Substitutions in a nanobody against a PhoU domain-containing protein

The target is a PhoU domain-containing protein from an unclassified Methylobacterium, and the sequence here may be just one domain of it. The site is mostly helical and mixes acidic side chains with glycines and nonpolar residues.

Target sequence: MRDLSPEDAQAVDRLAFHLLREAYCDLAGVMMRANAEAARTVLGTIEQRLTDTLGRFHSETAEGAASTAIVIAVGDRIGDVMDEAQNRTGAGASALRRAADPRS

Starting nanobody (VHH), 117 residues: EVQLVESGGGLVQPGGSLRLSCVGSGRTDSIASTGWYRQAPGQEPEFLARIWRGGRTLYADSVKGRFTISRDLAKSTVYLQMDYLKPEDTAVYYCNATFRYTFDEAWGQGTQVTVSS

Predicted structure:
Amino acid sequence: MRDLSPEDAQAVDRLAFHLLREAYCDLAGVMMRANAEAARTVLGTIEQRLTDTLGRFHSETAEGAASTAIVIAVGDRIGDVMDEAQNRTGAGASALRRAADPRS
Amino acid sequence: EVQLVESGGGLVQPGGSLRLSCVGSGRTDSIASTGWYRQAPGQEPEFLARIWRGGRTLYADSVKGRFTISRDLAKSTVYLQMDYLKPEDTAVYYCNATFRYTFDEAWGQGTQVTVSS
């Protein structure tokens, strides 16, 4: 077993997050193309459950400002993914149409 | 650069309501989330509520059910509706924004809320 340096361990986490973000957004895009109304409902439910989980973490740790700062930072990073997933119907479809029809 | 300006504070009787506003100016498209804190004299700042760009919200247990955070994107404004106010809610209320892609934050100047008979 090989121990990773702190810097390499952080890089592993960043890459893993990036790949899961892309996978989640791809799945959201597939769902939106199949049934946009149902997809928005499911994505909204997932997003609210993640936010509720952050709230429980915040309440259970009760570590004041430091715990709040971590919860907000995590929420900010997850929020970018949630926004991207919700925009895949319009923005993703437009990007796919642009990529399929660019003059180059 | 973003500036935040709070308004809506004042004197209110117990059981009353107030709505605080936090108006952002400058590069408000760079904001990741906006939240509210309060601080009473001699106490540490207390987190109250937060709203992310996508509209998801988080509340501190102490105010859940009484306070509601909301926003008006066209006006670059975030609101805190405070209902069933108690004397213990007396504090200076601050608006805070965090930014996309950094750990920077901005604070408003604060607005005083006083709940008293």

The structures and binding effects below may be plausible, but all are computed and none is measured. Numbering is sequential along each chain, with no antibody scheme.

In the starting model, the binder's Ala32, Ser33, Trp52 and Thr98 gather around target Asp76, while its Phe47, Arg50 and Trp52 lie against target Ile72. Each variant is compared with the parent sequence, meaning the best design up to that point.

1. Binder phenylalanine 103 to threonine. This CDR3 phenylalanine only grazes target Ala73 and Arg77. The variant is predicted to bind about as strongly as the parent sequence, which is retained. Thr103 makes no lasting target contact, suggesting that the ring contributes little.

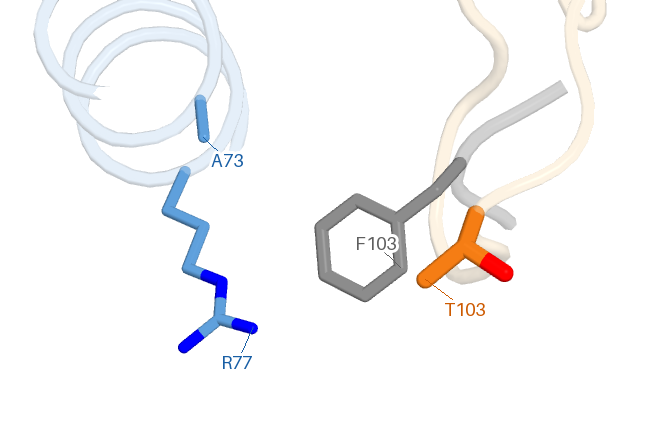
Phenylalanine 103 to threonine near target Ala73 and Arg77, with the old side chain gray, the new one orange and target residues blue, as in all close-ups. Only one of the repeated predictions is pictured each time, with dashes for its possible hydrogen bonds; the text follows the consensus of the predictions, so the two can differ.

2. Binder leucine 58 to lysine. Leu58, in CDR2, lightly brushes target Gly55 and Val71. Versus the parent sequence, this is predicted to be a much weaker binder, and it is dropped. No reliable pose emerges. A charged amine may be hard to accommodate beside a glycine and a valine, which offer it no compensating charge.

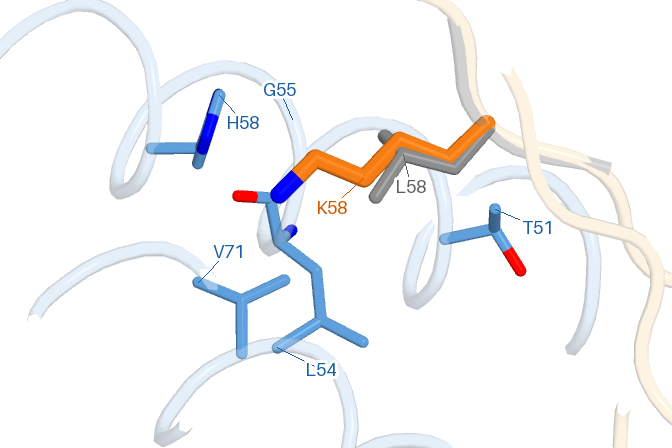
Leucine 58 to lysine, overlaid on the earlier pose, with target Thr51, Leu54, Gly55, His58 and Val71.

3. Binder arginine 50 to serine. Arg50, in CDR2, rests against target Ile72. The variant behaves in the model as a severely compromised binder and is set aside. Its placement on the target is uncertain. Arginine's hydrocarbon stem can cover an isoleucine, and a small, polar serine probably cannot replace that packing.

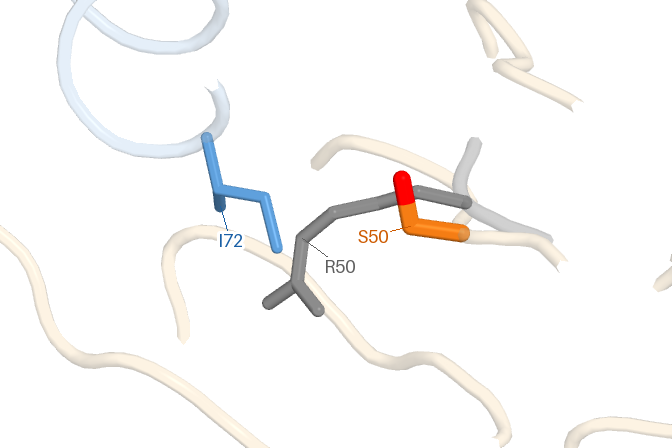
Arginine 50 to serine beside target Ile72.

4. Binder serine 33 to tyrosine. This CDR1 serine hydrogen-bonds to target Asp76. The variant is predicted to bind far more weakly than the parent sequence, so serine stays. The model finds no convincing pose. Tyrosine keeps a hydroxyl but carries it on a large ring, which may crowd the other binder residues around Asp76.

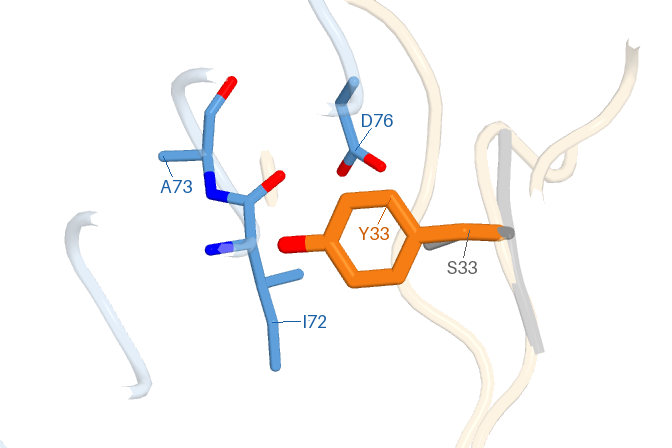
Serine 33 to tyrosine, overlaid on the earlier pose, with target Ile72, Ala73 and Asp76.

5. Binder arginine 56 to glutamate. Arg56, in CDR2, lies against target Glu47. Compared with the parent sequence, the variant is expected to be much the weaker binder and is discarded. There is no dependable pose to inspect, but reversing the charge next to Glu47 plausibly turns attraction into repulsion.

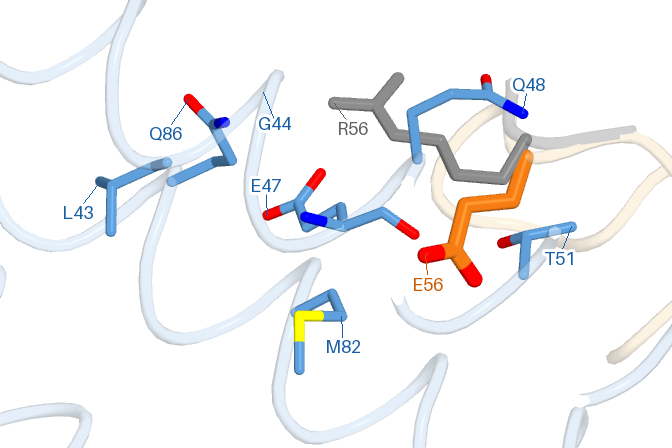
Arginine 56 to glutamate, overlaid on the earlier pose, with target residues including Gly44, Glu47, Gln48 and Thr51.

6. Binder phenylalanine 103 to aspartate. Here again the original ring just skims target Ala73 and Arg77. The variant behaves computationally as an improved binder and becomes the parent sequence. Asp103 has no steady target contact, so the contacts do not explain the gain. Since threonine made little difference, the negative charge may matter, perhaps through longer-range attraction to Arg77.

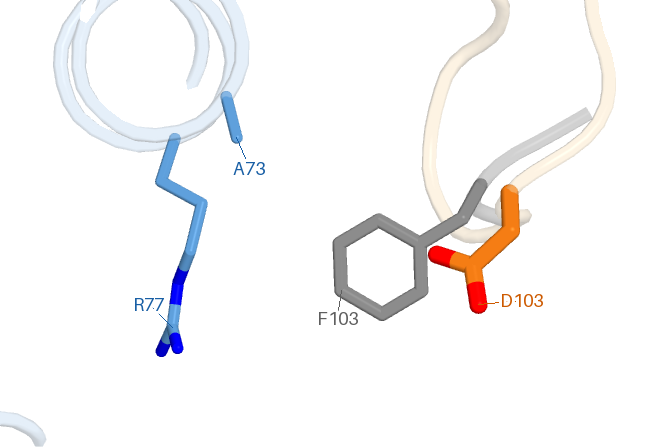
Phenylalanine 103 to aspartate near target Ala73 and Arg77.

7. Binder tryptophan 52 to tyrosine. In CDR2, Trp52 sits against target Gly75 and Asp76, hydrogen-bonding to Asp76 and to the Gly75 backbone. This variant is predicted to bind far more weakly than the parent sequence and is not kept. Tyr52 still packs there and reaches target Thr51, but the hydrogen bonds disappear. Binder Arg56 gains contact with target Met82 and a salt bridge to Asp83, and binder Thr57 makes a backbone hydrogen bond to target Gln48, while binder Asp61 loses touch with target Glu63. The interface seems to shift without the indole's shape and bonding geometry.

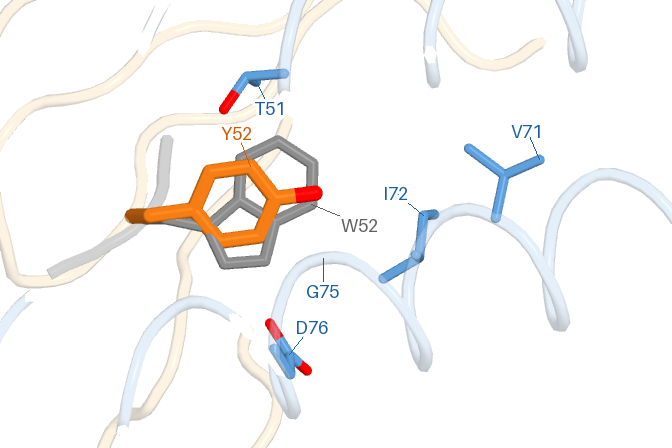
Tryptophan 52 to tyrosine among target Thr51, Val71, Ile72, Gly75 and Asp76.

8. Binder glycine 54 to arginine. This CDR2 glycine has only marginal contact with target Glu47. Versus the parent sequence, the variant is predicted to be the stronger binder, and it is carried forward along with Asp103. Arg54 packs against target Glu47, Met82 and Asp83 and forms salt bridges with the two acids. A long, positive side chain apparently exploits an acidic patch that glycine leaves unused.

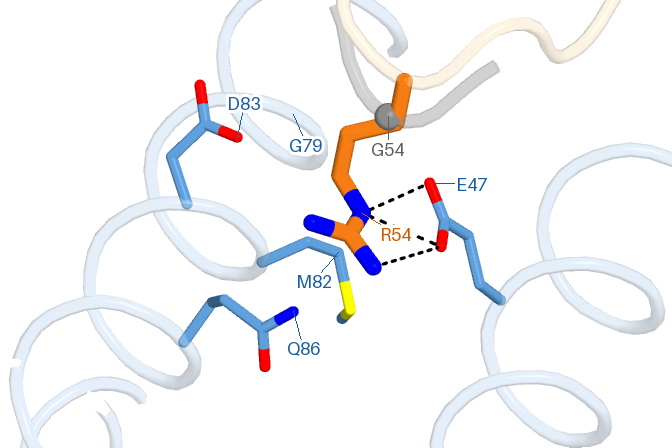
Glycine 54 to arginine with target Glu47, Gly79, Met82, Asp83 and Gln86.

9. Binder arginine 54 to glutamine. The newly introduced arginine bridges target Glu47 and Asp83 and leans on Met82. The variant behaves in the model as a poorer binder, so arginine remains. Gln54 packs against target Gly79 and Asp83, hydrogen-bonding to Asp83 and the Gly79 backbone. These neutral interactions seem not to make up for the lost salt bridges and Met82 contact.

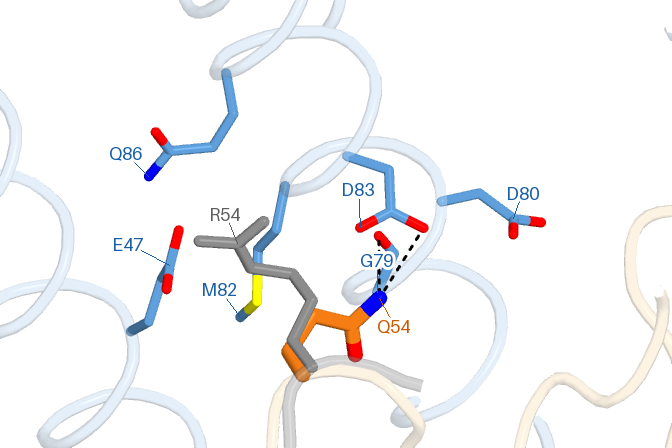
Arginine 54 to glutamine with target Glu47, Gly79, Asp80, Met82, Asp83 and Gln86.

10. Binder tyrosine 101 to histidine. Tyr101, in CDR3, rests on target Asp80. This variant is predicted to bind about as strongly as the parent sequence, which stands. His101 hardly reaches Asp80, so close packing here is probably of minor value.

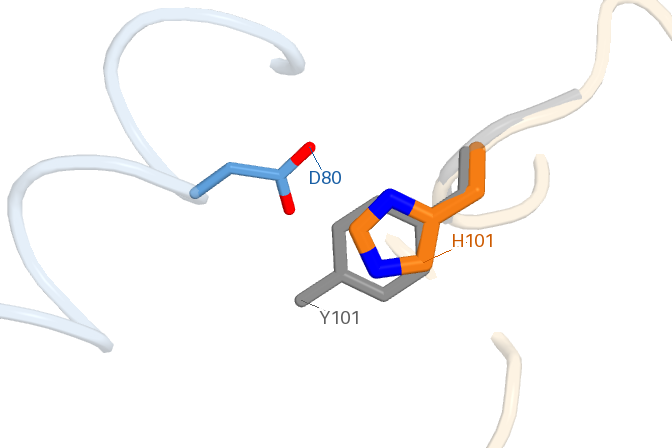
Tyrosine 101 to histidine beside target Asp80.

11. Binder arginine 56 to proline. In the current parent sequence, Arg56 packs against target Glu47, Gln48 and Thr51 and hydrogen-bonds to Gln48 and the Gly44 backbone. The variant is expected to be the weaker binder and is not adopted. Pro56 keeps contact with Glu47 and Thr51 but cannot donate hydrogen bonds. Binder Trp52 picks up target Thr51, and binder Arg54 bonds to target Gln86, apparently without compensating. Together with the glutamate result, this suggests that a positive hydrogen-bond donor suits the position.

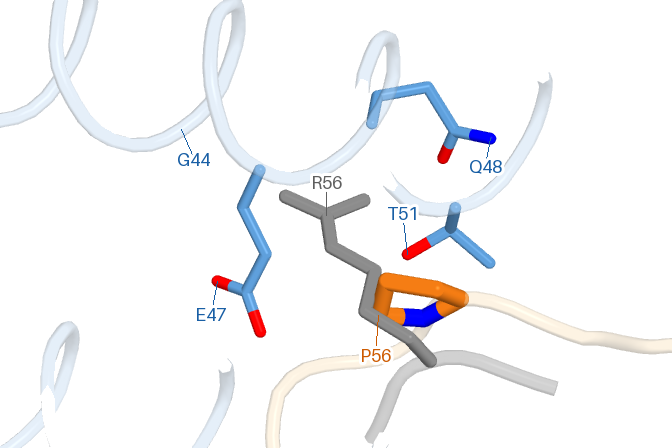
Arginine 56 to proline with target Gly44, Glu47, Gln48 and Thr51.

12. Binder arginine 50 to valine. Arg50 still lies against target Ile72. The variant behaves computationally as an improved binder and becomes the parent sequence, keeping Arg54 and Asp103. Val50 preserves the Ile72 contact, and its neighbors adjust. Binder Trp52 gains packing with target Val71 and moves its backbone-directed hydrogen bond from Gly75 to Ile72, while binder Arg53 forms a salt bridge with target Asp80. Binder Ser33 loses its hydrogen bond to target Asp76, and binder Arg54 its packing against target Asp83. Given the serine result, the likely explanation is that Ile72 needs nonpolar cover, which valine supplies compactly and without a charge.

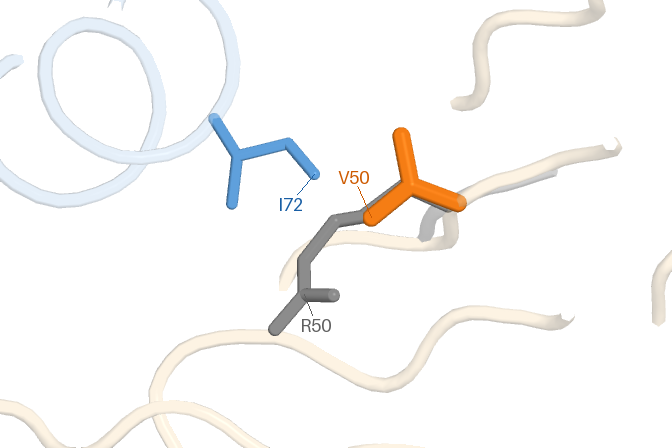
Arginine 50 to valine beside target Ile72.

13. Binder leucine 58 to glutamine. Leu58 now packs against target Gly55. This variant is predicted to bind far more weakly than the parent sequence and is dropped. It has no well-defined pose. Glutamine is neutral and close to leucine in size, so polarity or the loss of leucine's shape may be enough to upset this spot.

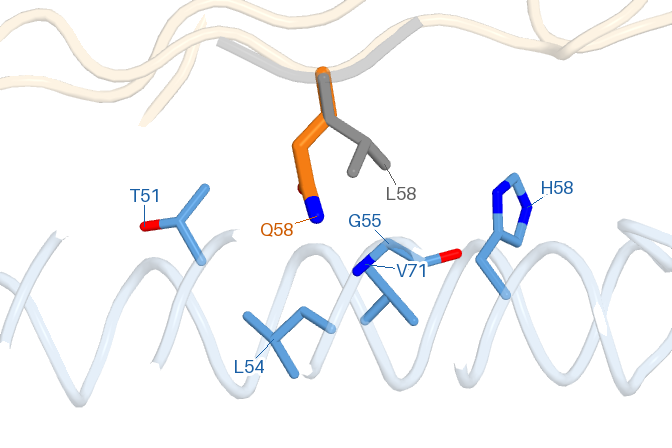
Leucine 58 to glutamine, overlaid on the earlier pose, with target Thr51, Leu54, Gly55, His58 and Val71.

14. Binder threonine 57 to asparagine. This CDR2 threonine only grazes target Thr51. Versus the parent sequence, the variant is predicted to be a roughly equal binder, and threonine is retained. Asn57 makes the same faint contact, consistent with a side chain that contributes little to the interface.

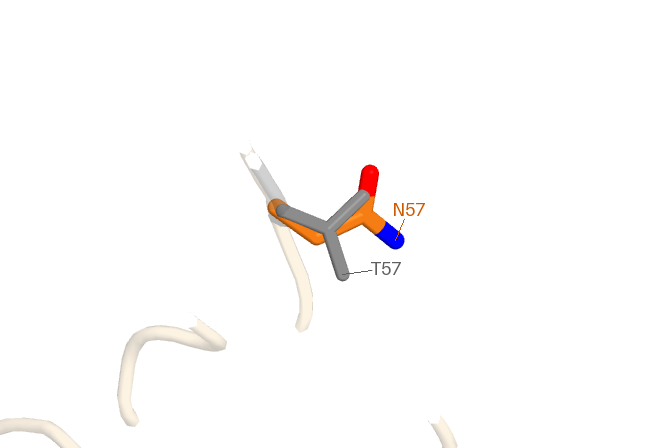
Threonine 57 to asparagine, with no target residue near enough to draw.

15. Binder leucine 58 to aspartate. The leucine again starts out against target Gly55. The variant behaves in the model as a badly compromised binder and is discarded. No trustworthy pose is found. With positive, neutral polar and negative replacements all faring poorly, the likely need is a nonpolar side chain covering the helix where glycine leaves it exposed.

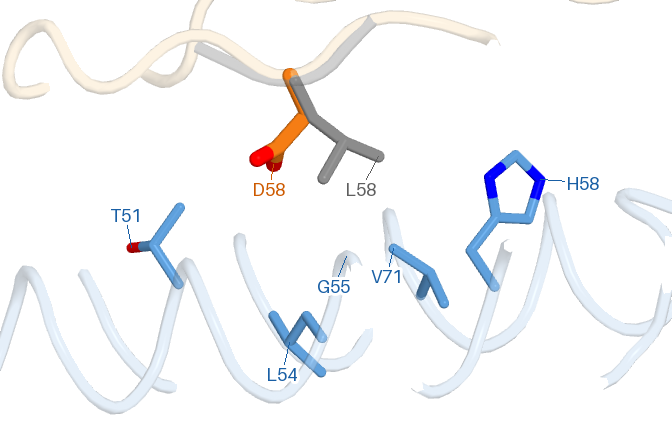
Leucine 58 to aspartate, overlaid on the earlier pose, with target Thr51, Leu54, Gly55, His58 and Val71.

16. Binder threonine 57 to glutamine. Thr57 has just its slight contact with target Thr51. This variant is predicted to bind about as strongly as the parent sequence, which is kept. The longer Gln57 still only brushes Thr51, so extra reach seems to add nothing here.

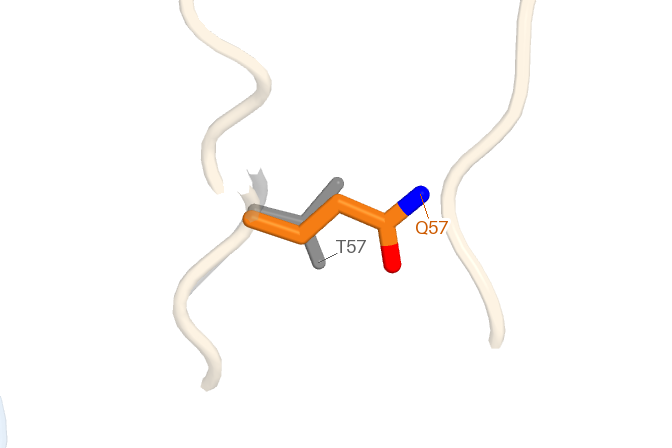
Threonine 57 to glutamine, with no target residue close enough to show.

The best design overall is variant 12, which combines arginine 50 to valine, glycine 54 to arginine and phenylalanine 103 to aspartate. It is predicted to bind far better than the starting nanobody, and its interface is modelled with confidence.

Final sequence: EVQLVESGGGLVQPGGSLRLSCVGSGRTDSIASTGWYRQAPGQEPEFLAVIWRRGRTLYADSVKGRFTISRDLAKSTVYLQMDYLKPEDTAVYYCNATFRYTDDEAWGQGTQVTVSS

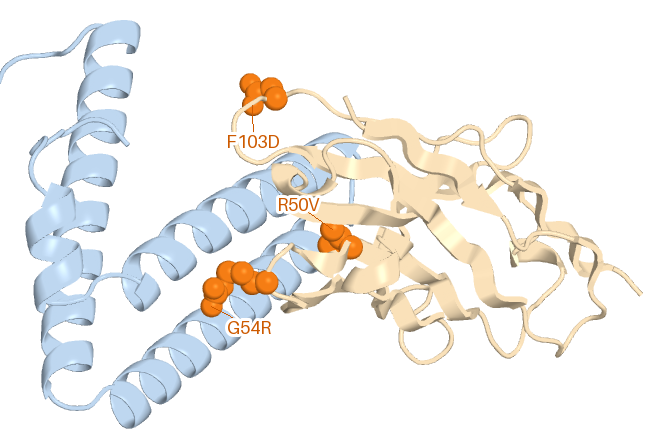
The whole final complex, with the target pale blue, the binder pale orange and side chains that differ from the start as orange spheres.

For this target, the predictions favor a nonpolar core flanked by positive charge. In the core, binder position 50 suits a compact hydrophobe such as valine against target Ile72, and position 58 suits leucine over target Gly55. Position 52 favors tryptophan, which spans target Val71, Ile72, Gly75 and Asp76 while also hydrogen-bonding. Framework Phe47 adds packing against target His58, Thr68 and Ile72, though it was never varied.

On the acidic flank, the predictions favor arginine at binder position 54, pairing with target Glu47 and Asp83, and at 56, engaging Glu47, Gln48 and the Gly44 backbone. Binder Arg53 and Arg100 also form salt bridges with target Asp80, but their importance is untested. Binder positions 57 and 101 tolerate the substitutions tried, and aspartate is preferred at 103 for reasons the contacts leave open.

The predictions argue against polar or charged residues at binder position 58, serine at 50, tyrosine at 33 or 52, and giving up the arginine at 54 or 56, especially for an acid facing target Glu47.